# Shaping a minibinder against DELTA-miturgitoxin-Cp1a

The target was DELTA-miturgitoxin-Cp1a, a toxin of the spider Cheiracanthium punctorium, or possibly one domain of it. Its site was a largely hydrophobic helical surface bordered by charged side chains and polar loops.

Target sequence: GKTCIERNKECTNDRHGCCRGKIFKDKCTCVKNGKTEKCVCTQKKWAKIIESYIGDIPALPKPVDDKCVPKHADCSKRKDDCCKGGIFKYQCKCYDMYDDDGEKTDLCGCVSPVEHQAIEGALRIAKKLIGDRW

Starting 68-residue minibinder: NKLKKYKKKLKKIAKEFKKIAKKQSDESAKKAYNAIEKIAEVLIEDEDVTEEEVNILDSELKELKKAQ

The two are predicted to dock like this:
Amino acid sequence: GKTCIERNKECTNDRHGCCRGKIFKDKCTCVKNGKTEKCVCTQKKWAKIIESYIGDIPALPKPVDDKCVPKHADCSKRKDDCCKGGIFKYQCKCYDMYDDDGEKTDLCGCVSPVEHQAIEGALRIAKKLIGDRW
Amino acid sequence: NKLKKYKKKLKKIAKEFKKIAKKQSDESAKKAYNAIEKIAEVLIEDEDVTEEEVNILDSELKELKKAQ
Repeated sequence: GKTCIERNKECTNDRHGCCRGKIFKDKCTCVKNGKTEKCVCTQKKWAKIIESYIGDIPALPKPVDDKCVPKHADCSKRKDDCCKGGIFKYQCKCYDMYDDDGEKTDLCGCVSPVEHQAIEGALRIAKKLIGDRW
Repeated sequence: NKLKKYKKKLKKIAKEFKKIAKKQSDESAKKAYNAIEKIAEVLIEDEDVTEEEVNILDSELKELKKAQ
């Protein structure tokens, strides 16, 4: 299985080996002291902000109405059955999440179109700030 | 200096995302755009912020405005 470097542990010789938080890998952050460089795995504050926000949206699992899946309810098995929010049907969107063991667990919930646009914007920013190894 | 320029631009970017968040009637969308505003505020306080990081936020704001 995978072996990763825990938060606050030295990663100087394995700059891409830091473990993930809920969504994003910790960054190997380096501090120079004269001619030596020491790097430790750290969670960037903006990654913490995004991961905290995602943890507050879509709530799962919940009782599901037989007619449709309500906003923020788990839609993993009924992806086309989200309820309407007024004139718009909520969309079932899945976001990559990881458990404490580093195993992928998807979060799928019914979200409004504008909420989805906002979440995707936040995720794009965070992925680009982390770079290739998010 | 360059850092002062980056922080000035980030303050403008944060204001724009705050305005976008205020316009949202969907509370979850409002929270998402407020999270982006907070990212900009974190970068404002970062002494090591780079032009690339500023451009990432700026590009996202511009794309969002084009999509309305």

Binder helix 2 lay against target W46, I49, I50, Y53 and A118, the preceding loop met target K71 and S112, and helix 3 ran from target Q117 to L129. All structures and binding outcomes here were computed, not measured. Each mutant was built from and compared with the best binder so far, called the reference.

## The central helix and its flanks

K31E+A32K+I56W replaced binder residues touching target Y53 (K31), Y53 and A118 (A32), and I125, K128 and L129 (I56). Predicted affinity fell far below the reference. No reliable binding mode emerged. Buried charge or excess bulk may have been responsible, but the substitutions could not be separated.

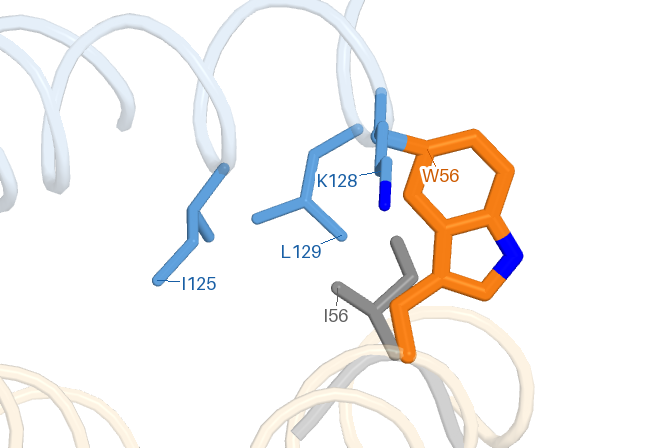
Binder I56W beside target I125, K128 and L129, with the old side chain gray, the new one orange and target residues blue. The close-ups each come from a single predicted structure, whose polar contacts are dashed; only those that persist from model to model count as bonds in the text.

Q24M changed a loop residue that grazed target V114. The computed strength of binding persisted, and the reference stood. Methionine packed against V114, but several binder contacts with target Y53 disappeared, perhaps offsetting the gain.

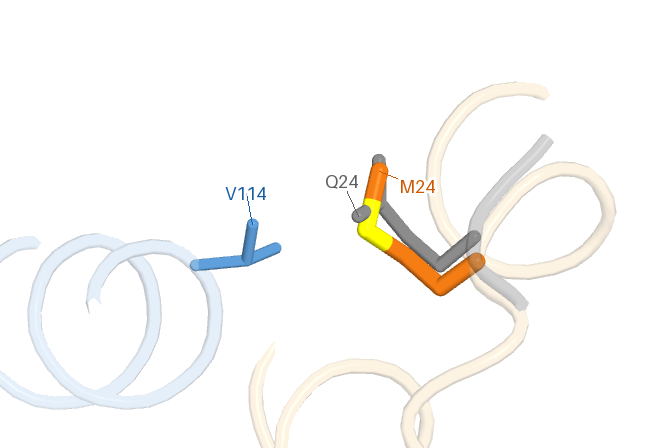
Binder Q24M beside target V114.

A32F enlarged the alanine resting on target Y53 and A118. Modelled engagement intensified, and this mutant became the reference. Phenylalanine kept both partners and reached target I54, I57 and I119, probably filling hydrophobic space that alanine had left empty.

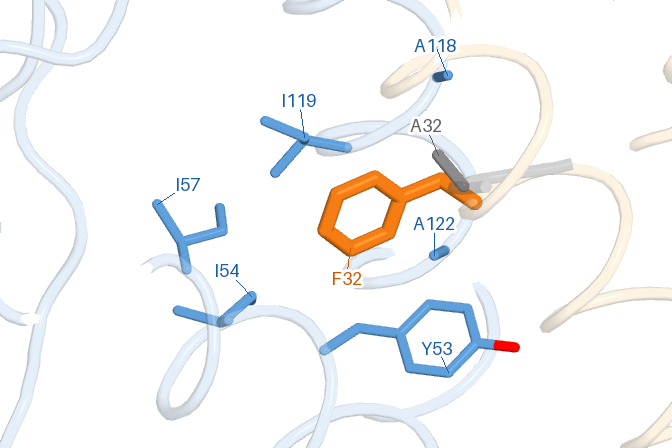
Binder A32F among target Y53, I54, I57, A118 and I119.

K31F+E60I+A67L altered K31, against target Y53; E60, salt-bridged to target R124; and A67, which brushed target Q117. Predicted affinity diminished sharply. With no dependable complex to inspect, the cause stayed uncertain, although leaving R124 without its acidic partner was a plausible cost.

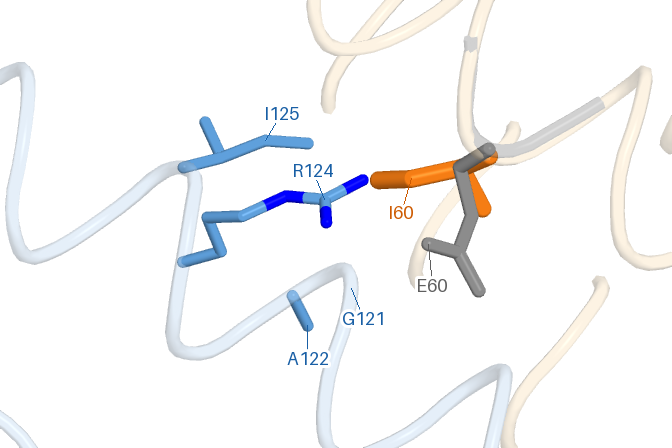
Binder E60I near target G121, A122, R124 and I125.

## Along the face of helix 2

In S28D+A35M+I39V, the old serine had hydrogen-bonded to target E115, the alanine had touched target Y53, and the isoleucine had met target W46 and I50. Computed binding strength grew, and all three substitutions were carried forward. The binder shifted, and D28 took over from binder D26 the salt bridge to target K71 and the hydrogen bond to target S112. M35 and V39 both reached target I49. Broader hydrophobic packing or the new charge pairing could have helped.

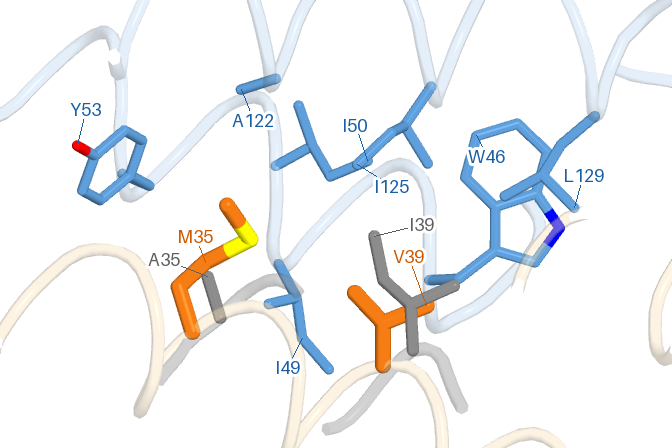
Binder I39V and A35M with target W46, I49, I50 and Y53.

K31R+I36H+I44A changed K31, now barely reaching target Y53; I36, against target I125; and I44, which had no stable target partner. Modelled engagement waned greatly. In a shifted complex, R31 made a backbone hydrogen bond with Y53, and H36 bonded to the backbone of target A122. These bonds may not have repaid the cost of placing polar histidine among nonpolar residues, and A44, still off the interface, might have loosened the binder's fold.

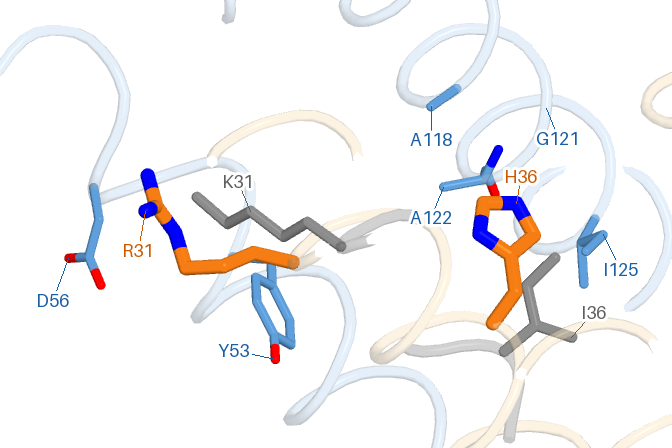
Binder I36H and K31R with target Y53, A118, A122 and I125.

M35A+V39I+E53Q reverted two residues covering target W46, I49, I50 and Y53, and neutralized binder E53, which lay against target L129. Predicted affinity diminished. The binder moved and A35 lost I49, while I39 and Q53 kept their predecessors' partners. The repositioning may have mattered more than any single contact.

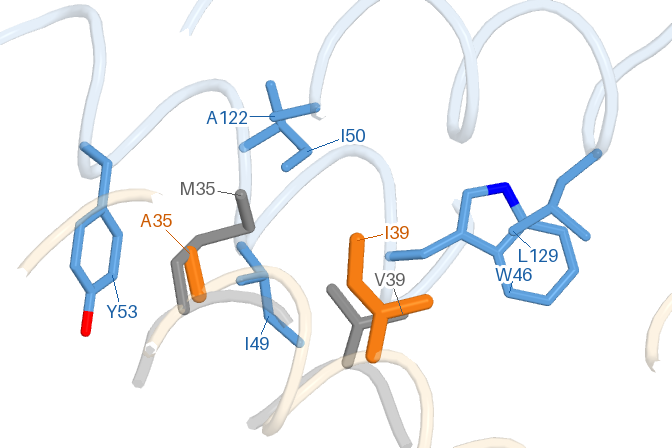
Binder V39I and M35A with target W46, I49, I50 and Y53.

K31R+F32I+L64H replaced the lysine skimming target Y53, the phenylalanine against target Y53, A118, G121 and A122, and a leucine that no longer held the target steadily. Computed binding strength grew, making this the reference. I32 packed against target A118 and I119, H64 met target Q117, and R31 stayed marginal. The binder shifted, and its D26 regained target K71 and S112. A compact hydrophobe at position 32 may have allowed better seating, though no substitution was tested alone.

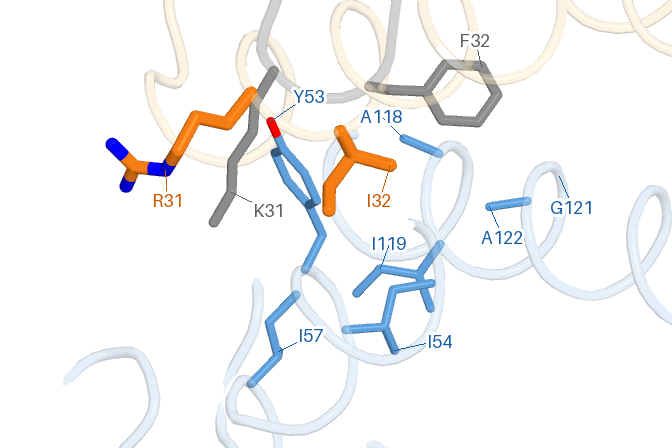
Binder F32I and K31R with target Y53, A118, I119 and A122.

## The polar rim and neighbouring hydrophobic patch

A29M lengthened an alanine tucked against target V114 and E115. Modelled engagement waned steeply. Methionine kept only V114, the binder moved, and its D26 lost target K71 and S112. The position probably lacked room for a long side chain.

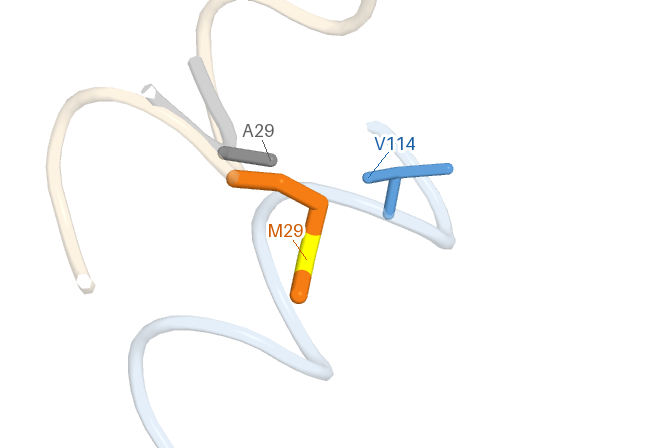
Binder A29M beside target V114.

M35A+E53Q+H64L changed M35, now spanning target I49, I50, Y53 and I54, along with E53 on target L129 and H64 on target Q117. Predicted affinity was retained, and the reference stayed. A35 kept only Y53, Q53 held L129, and L64 hardly reached Q117. New packing of binder I36 against target I125, and of binder V39 against I49, may have compensated.

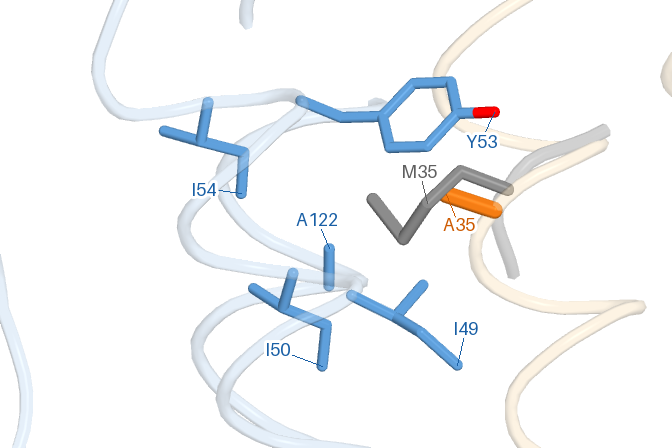
Binder M35A with target I49, I50, Y53 and I54.

Q24Y+H64L+A67L replaced Q24, which skimmed target V114, and H64 and A67, which touched target Q117 firmly and faintly, respectively. Computed binding strength probably shrank. Y24 packed against V114 and hydrogen-bonded to Q117, which L67 also met as L64 drew away. The contacts did not clearly explain the result.

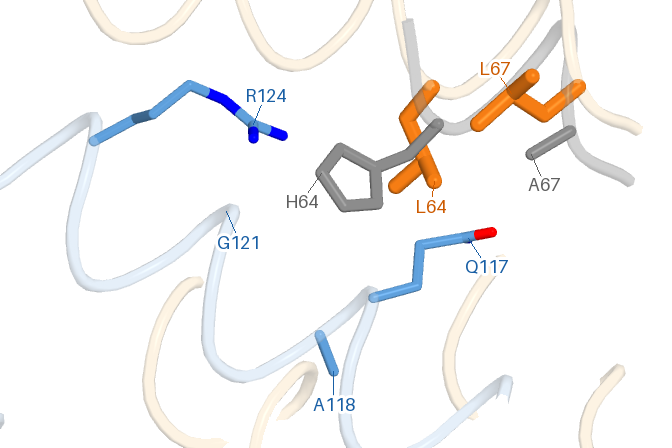
Binder H64L and A67L near target Q117, A118, G121 and R124.

D26I+L57I+H64Y altered the aspartate bonded to target K71 and S112, the leucine on target I125, and the histidine on target Q117. Modelled engagement waned severely. In the shifted complex, I26 merely brushed target V114, binder I57 scarcely reached I125, and Y64 found no lasting partner. Isoleucine cannot supply aspartate's charge or hydrogen bonds, which likely contributed.

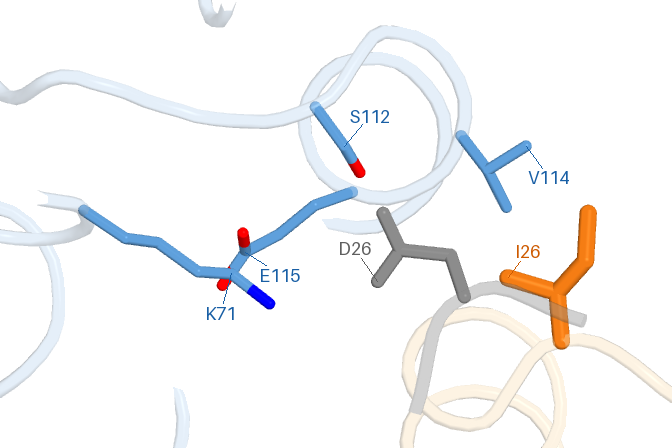
Binder D26I with target K71, S112, V114 and E115.

D26V+D28S+M35I replaced both aspartates paired with target K71 and the methionine covering target I49, I50, Y53 and I54. Predicted affinity dropped far below the reference. The binder could not be placed with confidence, plausibly because K71 had lost both acidic partners.

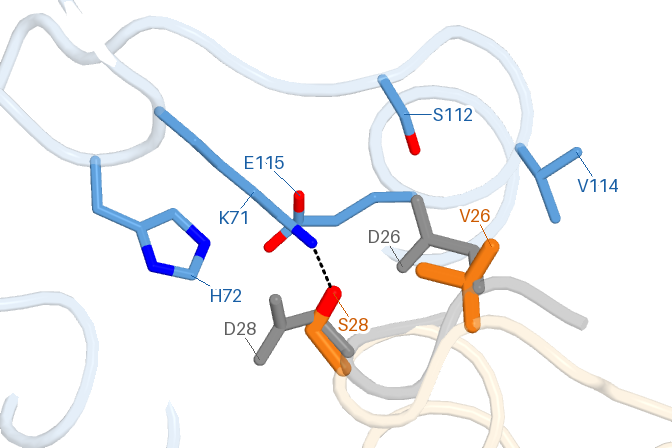
Binder D28S and D26V with target K71, H72, S112 and E115.

M35A alone trimmed that same methionine from target I49, I50, Y53 and I54. Computed binding strength persisted, and the reference was kept. Alanine touched only Y53, suggesting that methionine's wider reach added little in this background.

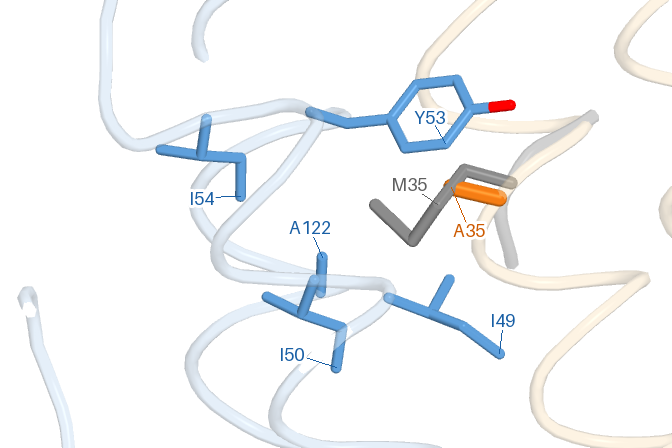
Binder M35A beside target I49, I50, Y53, I54 and A122.

## The whole interface

The best design was the reference established by K31R+F32I+L64H. It differed from the start by S28D+K31R+A32I+A35M+I39V+L64H and was predicted to bind far better, with a confidently modelled interface.

Final sequence: NKLKKYKKKLKKIAKEFKKIAKKQSDEDAKRIYNMIEKVAEVLIEDEDVTEEEVNILDSELKEHKKAQ

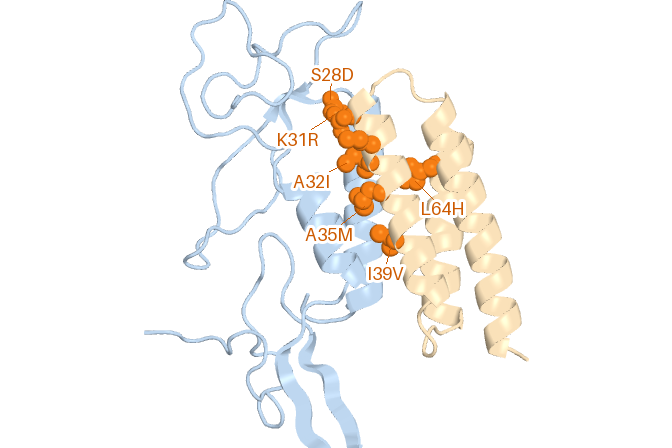
The final complex, with the target pale blue, the binder pale orange and side chains differing from the start as orange spheres.

The predictions favored a hydrophobe larger than alanine at binder position 32, facing target A118 and I119, the only position where a lone substitution brought a gain. Nonpolar binder residues 36, 39, 42, 56 and 57 extended the packing toward target W46, I50, A122, I125 and L129, while position 35 accepted methionine or alanine in the final background. At the rim, the models favored a small residue at binder position 29 and, on evidence from combined substitutions, aspartates at 26 and 28 facing target K71 and glutamate at 60 facing target R124. They argued against bulk at 29 and, less certainly, against removing those acids or burying lysine at 32 or histidine at 36.